# Side-chain substitutions in a minibinder against Regulator

This site on the target protein, Regulator, asks a binder to cover nonpolar side chains while accommodating the charges among them. A helical stretch mixes methionine, leucine and tryptophan with arginine, lysine and glutamate, and neighboring strands and loops add both hydrophobic surface and hydrogen-bonding groups. The starting design is a 72-residue minibinder with three helices.

Target sequence: MTDDAIESRLRSNPFFAGLEPEDLPRLASRATWRTVPANGIVFEHGDRAGSFFLLCEGAIVIEVPAISGPSLEVQRLGPGDVLGWSWLIPPYRWSFQARAEGETALIEFDGEAVREECERDPVFGYRVLKRFSSLMSERLEAARLKMMEEWNPPGFA

Starting binder sequence: SLAEELMEETFEDIKEVALMRGVSRDDLDDAKDEVDEFFESLRRAGVKNEEELAEFTLDFMYNVIKKLLESR

Folding the sequences together gives this model.
Amino acid sequence: MTDDAIESRLRSNPFFAGLEPEDLPRLASRATWRTVPANGIVFEHGDRAGSFFLLCEGAIVIEVPAISGPSLEVQRLGPGDVLGWSWLIPPYRWSFQARAEGETALIEFDGEAVREECERDPVFGYRVLKRFSSLMSERLEAARLKMMEEWNPPGFA
Amino acid sequence: SLAEELMEETFEDIKEVALMRGVSRDDLDDAKDEVDEFFESLRRAGVKNEEELAEFTLDFMYNVIKKLLESR
């Protein structure tokens, strides 16, 4: 039942809409809804990174541990953002913590199952890995572009 | 490192714009120090992925420079 609702959310999300339509049911079948209360922990620094997430409602704060004092906030994510790349990258462990700022609704994907499916079906695997590689680059470029658009004179590039 | 190179390049580009808008060189030197310290704190905290280091530091850089431009 929840597969149809999850699939619908994926079709409307720019990241997942970049995949082939037949890929979305496969991803949706590996996912579940998850609700996290305000200040709840999605994952902790050092935990095994066996999942990735689509943020549907609420907000997530990305934090790193400080040697002394409170954790350092390094990023904030909102609805539509994909969270988690470490399921793809050895040693498959989180280098940071993800905490819900307010009550937050996520779609949690089984990254281990998705990775196994990518191995069994190399065409699917190529499309998934290509899309995730593009997203990493797009987010990095978006961070840089934000500054250039906001502060650079018109016409420079 | 890749992250360090992107950081340096981006800061130099933004520095030129900030100078044109009247931010002092001293304030930009201070901002650079803050950005460098933030980057090192991520490394000390165990963030090893170059793309994560770069993205987190660019977000921080944005906020530092924004504050300078807004405080004129």

All structures and outcomes described here are computed, not measured. Substitutions always refer to the binder, and each mutant is compared with the parent sequence, the best design up to that point.

## Val47Asp

Binder Val47 lies in the loop between helices 2 and 3, grazing target Val64 and Ser95. The Val47Asp mutant's predicted engagement with the target fades sharply, and the parent sequence is kept. No reliable bound arrangement emerges, so the cause is uncertain, although a carboxylate may be costly to desolvate beside the target's valine.

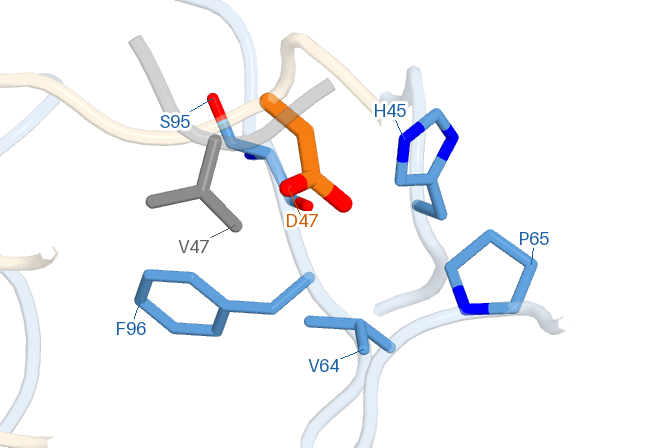
Val47Asp overlaid on the parent pose near target His45, Val64, Pro65, Ser95 and Phe96, with the old side chain gray, the new one orange and target residues blue. In every panel, a dashed line is a polar contact in that particular model; the text goes by what most predictions agree on, which may be fewer bonds.

## Glu51Tyr

Binder Glu51, in helix 3, rests against target Met136. Introduced into the parent sequence, Glu51Tyr produces a predicted gain in binding and is carried forward. Tyrosine keeps that contact and extends to target Ser137 and Leu140. An aromatic ring probably covers this largely nonpolar patch better than a carboxylate does.

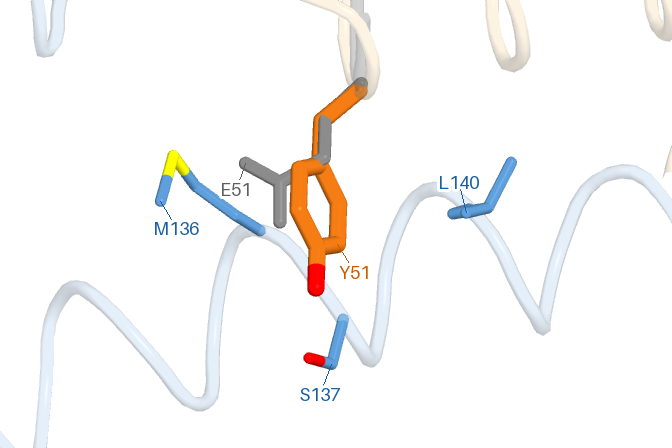
Glu51Tyr with target Met136, Ser137 and Leu140.

## Tyr62Met and Ile65Leu

In binder helix 3, Tyr62 lies against target Lys146, Met147, Glu150 and Trp151 and hydrogen-bonds to Glu150, while Ile65 touches Trp151. With Tyr62Met and Ile65Leu, predicted affinity decreases, and neither is kept. Leu65 still meets the tryptophan, but Met62 loses both that contact and the hydrogen bond. Removal of the tyrosine is a plausible cause, though the pairing prevents a firm assignment.

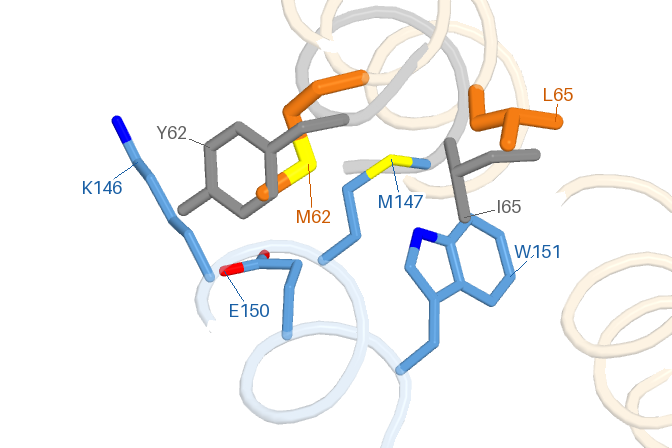
Tyr62Met and Ile65Leu with target Lys146, Met147, Glu150 and Trp151.

## Glu55Pro

Binder Glu55, in helix 3, hydrogen-bonds to target Gln75 and forms a salt bridge with target Arg139. If Glu55Pro is applied, binding is expected to go down, so the parent sequence stands. Proline touches target Leu140 but makes neither polar interaction. Lacking a backbone amide hydrogen, it may also disturb the helix.

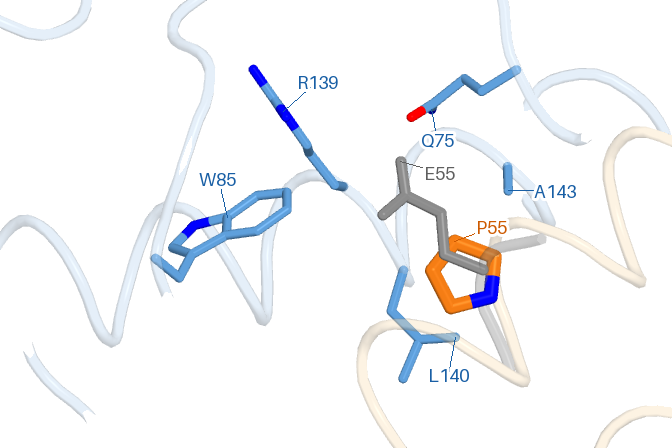
Glu55Pro with target Gln75, Trp85, Arg139, Leu140 and Ala143.

## Lys66Val

Binder Lys66, late in helix 3, leans on target Trp151. The Lys66Val mutant's modelled engagement falls steeply, and the substitution is discarded. The model cannot place this mutant with confidence, leaving any explanation tentative. Short, β-branched valine may fail to reach the indole ring, and it favors helices less than lysine does.

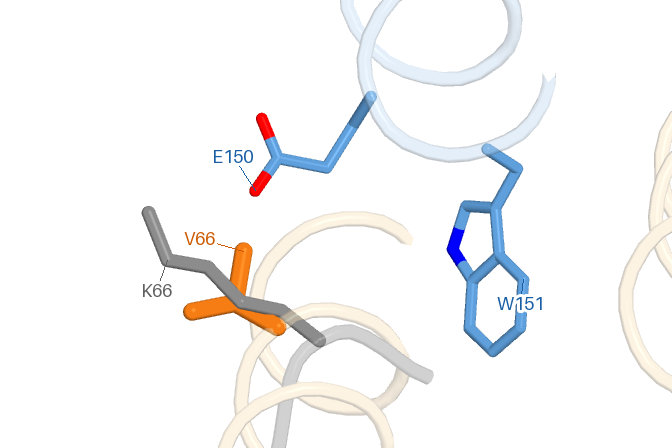
Lys66Val with target Glu150 and Trp151.

## Leu6Val and Met20Lys

In binder helix 1, Leu6 contacts target Leu140, and Met20 only brushes target Pro154. Together, Leu6Val and Met20Lys produce a predicted gain in binding, and both enter the parent sequence. Val6 has only marginal contact with Leu140, and Lys20 has no persistent partner. Elsewhere, binder Lys66 gains a salt bridge with target Glu150. The benefit may therefore be indirect, and neither substitution can be credited alone.

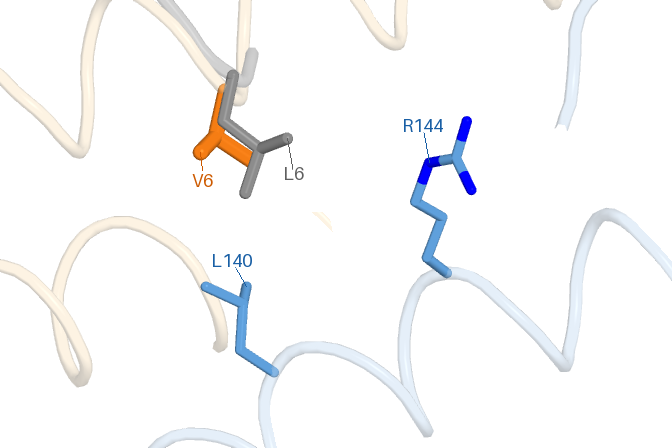
Leu6Val with target Leu140 and Arg144.

## Tyr62Arg

Binder Tyr62 still spans target Lys146, Met147, Glu150 and Trp151, with its hydrogen bond to Glu150. With Tyr62Arg, predicted affinity decreases greatly, and tyrosine is retained. Arginine forms a salt bridge with Glu150, but it leaves Trp151 and brings positive charge close to Lys146. The ion pair apparently cannot replace a neutral aromatic ring fitted among these side chains.

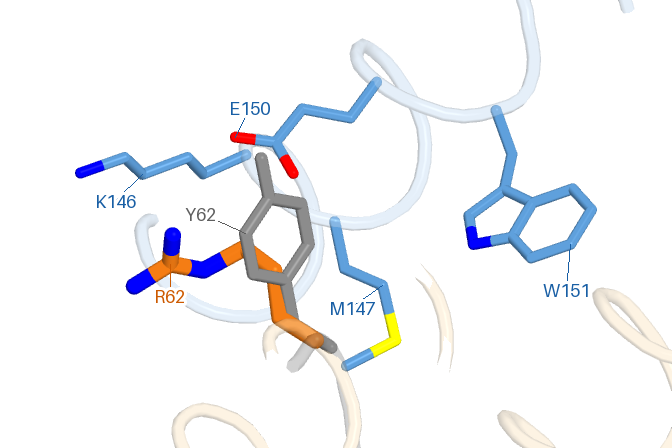
Tyr62Arg with target Lys146, Met147, Glu150 and Trp151.

## Met7Val and Ala18Leu

Binder Met7 and Ala18, both in helix 1, make no lasting contact with the target. If Met7Val and Ala18Leu are applied, predicted binding goes up, and both are adopted. Neither new side chain engages the target steadily either. Binder Thr10 shifts from target Met147 to Arg144, and binder Ile14 from target Pro153 to Met148. Helix 1 may settle differently, but the contacts do not clearly explain the gain.

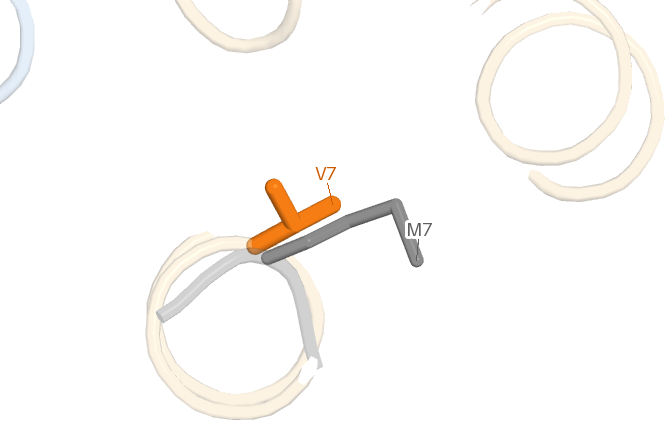
Met7Val, with no target residue close enough to be drawn.

## Ala54Gly

Binder Ala54, in helix 3, sets its methyl group against target Leu140. The Ala54Gly mutant's predicted engagement intensifies, and it becomes the parent sequence. Glycine scarcely reaches Leu140, and binder Phe38 loses contact with target Leu72. Removing the methyl might let the helix seat more comfortably, but no new contact accounts for the result.

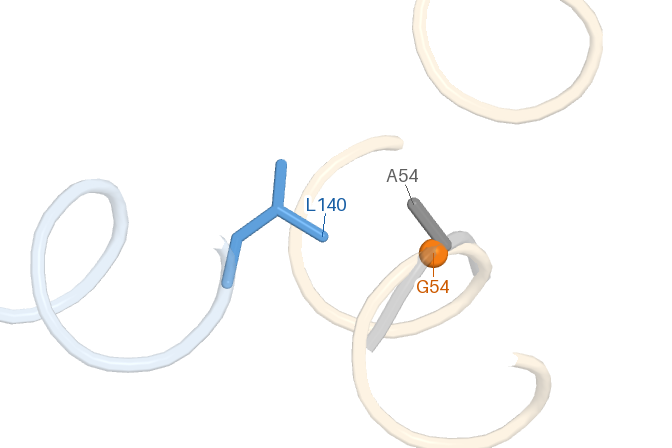
Ala54Gly with target Leu140.

## Val17Gly and Val47Asp

Binder Val17, in helix 1, now touches target Asn152, while binder Val47 skims target Val64 and Ser95. Introduced together, Val17Gly and Val47Asp produce a predicted loss in binding and are set aside. Gly17 makes only slight contact with target Trp151 and Asn152, and Asp47 meets target Pro91. Binder Arg44 and Ala45 lose their packing against target Ile67, Val64 and Pro65. Aspartate may displace this segment, although the glycine could also contribute to the loss.

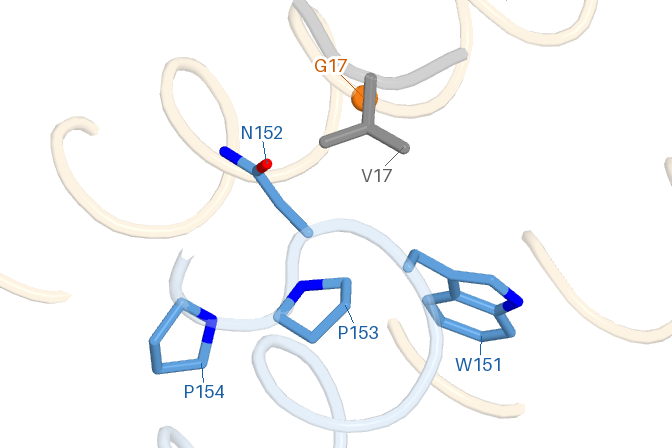
Val17Gly with target Trp151, Asn152, Pro153 and Pro154.

## Val47Asp and Tyr62Arg

Binder Val47 sits lightly by target Val64 and Ser95, and binder Tyr62 lies between target Lys146, Met147, Glu150 and Trp151. With Val47Asp and Tyr62Arg combined, affinity is predicted to decrease greatly, leaving the parent sequence unchanged. Asp47 hydrogen-bonds to Ser95, while Arg62 pairs with Glu150 and this time touches Met147 and Trp151. Each substitution was also unfavorable alone, which suggests that these polar interactions do not repay the loss of the original side chains.

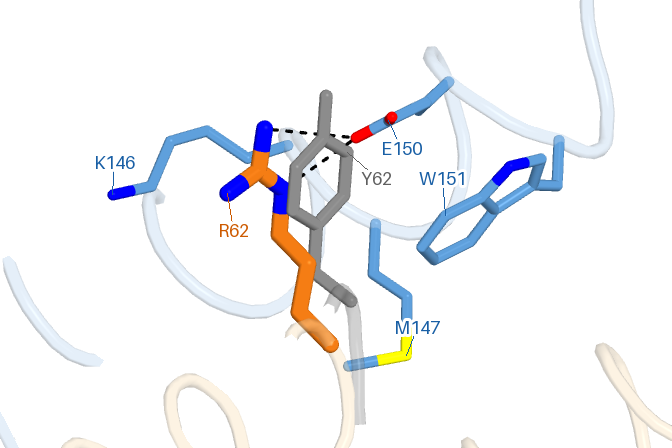
Tyr62Arg with target Lys146, Met147, Glu150 and Trp151.

## Ser41Arg and Val47Asp

Binder Ser41, in helix 2, just reaches target Leu72, and binder Val47 borders target Val64 and Ser95. If Ser41Arg and Val47Asp are applied, modelled binding goes down, and neither is retained. Arg41 finds no stable partner, and Asp47 only grazes Ser95. Every mutant carrying Asp47 has fared worse, which points toward the aspartate without clearing the arginine.

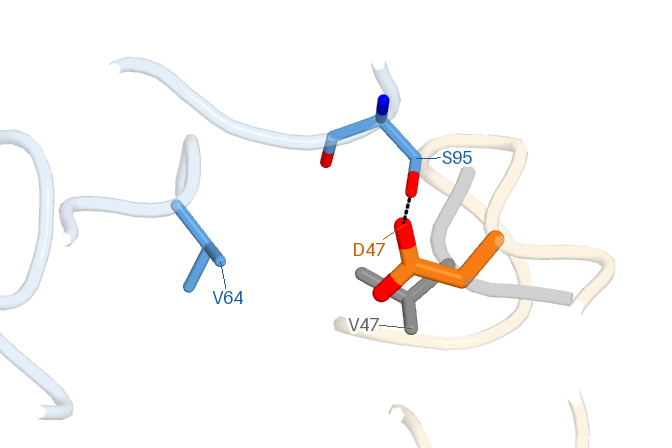
Val47Asp with target Val64 and Ser95.

## Tyr51Glu

Binder Tyr51 covers target Met136, Ser137 and Leu140, and Tyr51Glu restores the starting residue. This mutant's predicted engagement fades, so tyrosine stays. Glutamate reaches only Met136, and a new backbone hydrogen bond from binder Gly46 to target Ser95 does not compensate. The reversal supports the inference that the ring's broader coverage matters.

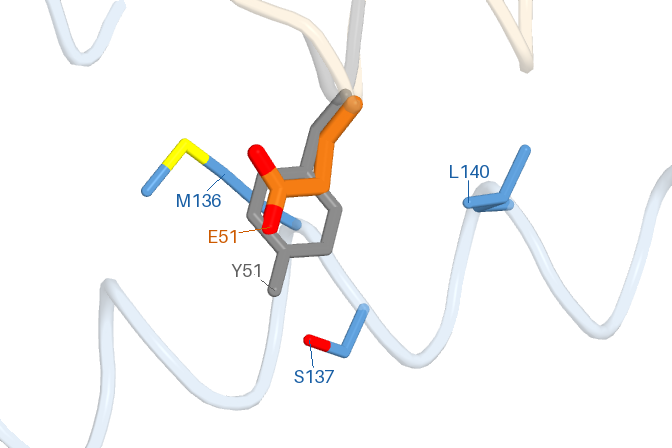
Tyr51Glu with target Met136, Ser137 and Leu140.

## Thr10Phe

Binder Thr10, in helix 1, nestles against target Arg144 and Met147. Introduced into the parent sequence, Thr10Phe produces a large predicted loss in binding and is rejected. Phenylalanine keeps Met147 but exchanges Arg144 for target Pro153 and Phe156. Binder Asp13 and Ile14 lose contact with target Met148, and Ile14 also leaves Met147. The bulky ring probably pushes helix 1 away from these methionines.

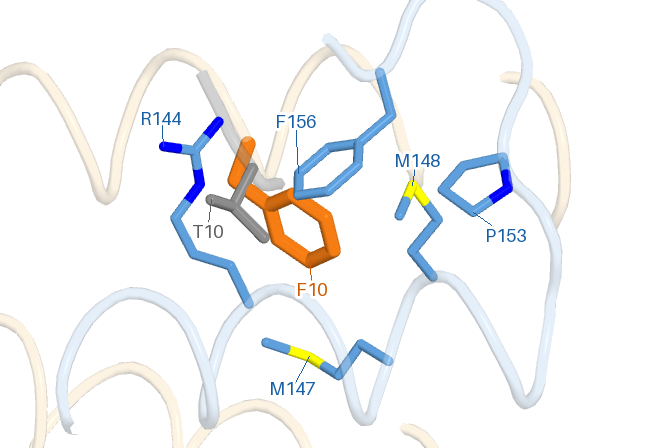
Thr10Phe with target Arg144, Met147, Met148, Pro153 and Phe156.

## Glu52Ile

Binder Glu52, in helix 3, contacts target Trp85 and Phe96 and hydrogen-bonds to Trp85. With Glu52Ile, predicted affinity decreases, and glutamate is kept. Isoleucine still touches Trp85 but gives up Phe96 and the hydrogen bond. Despite its aromatic surroundings, this position seems to benefit from a flexible side chain ending in a hydrogen-bond acceptor.

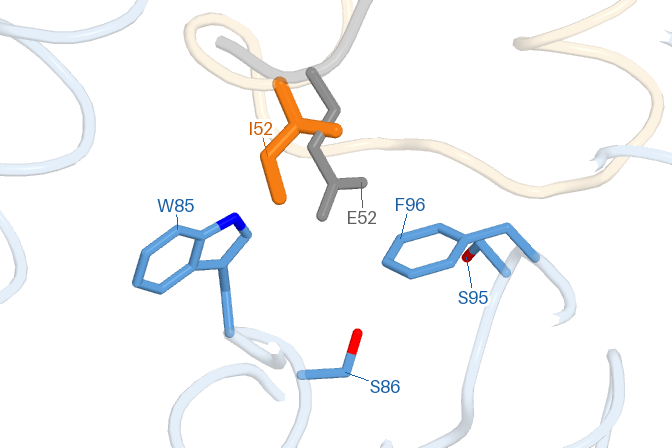
Glu52Ile with target Trp85, Ser86, Ser95 and Phe96.

## Thr10Ile and Ile65Val

Binder Thr10 abuts target Arg144 and Met147, and binder Ile65 rests on target Trp151. If Thr10Ile and Ile65Val are applied, binding is expected to go down, and the parent sequence is retained. Both new residues keep the same partners, but binder Val6 loses target Leu140 and binder Ile14 loses target Met148. Extra bulk at position 10 may again shift helix 1, though the smaller Val65 could share responsibility.

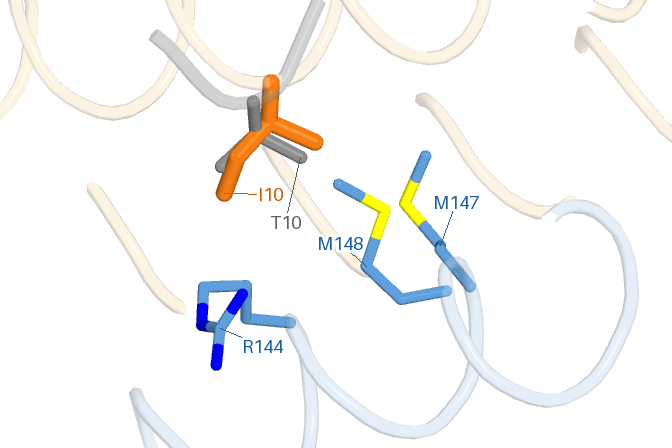
Thr10Ile with target Arg144, Met147 and Met148.

## The resulting design

The best design carries Leu6Val, Met7Val, Ala18Leu, Met20Lys, Glu51Tyr and Ala54Gly. It is predicted to bind far better than the starting design, and its interface is modelled with confidence.

Final binder sequence: SLAEEVVEETFEDIKEVLLKRGVSRDDLDDAKDEVDEFFESLRRAGVKNEYELGEFTLDFMYNVIKKLLESR

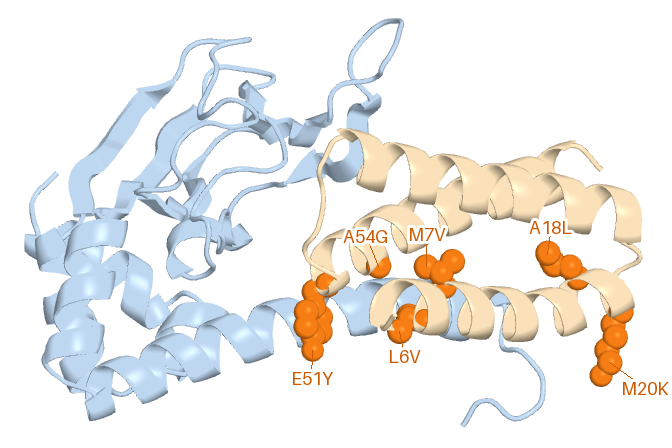
The whole final complex, with the target pale blue, the binder pale orange and side chains that differ from the start as orange spheres.

## What the predictions favor at this site

Binder helix 3 carries most of the interface. The predictions favor tyrosine at position 51, over target Met136, Ser137 and Leu140, and at position 62, where it combines packing on target Met147 and Trp151 with a hydrogen bond to Glu150. They favor glutamate at 52, for target Trp85, and at 55, for target Gln75 and Arg139. Lysine is preferred to valine at 66, beside target Trp151, and glycine to alanine at 54, for unclear reasons.

Other contacts persist without having been tested individually. Binder Ile14, Leu58, Met61, Ile65 and Leu69 give nonpolar cover to the target surface around Met147 and Trp151, while binder Phe38, Leu42 and Phe56 cover the strand surface around target Val64 and Val74.

At the edges, the models favor a small residue such as threonine at binder position 10 and valine over aspartate at 47. They disfavor a bulky ring at 10, isoleucine at 52, proline at 55 and arginine at 62. A new salt bridge or hydrogen bond does not by itself ensure better predicted binding, particularly when existing packing is lost.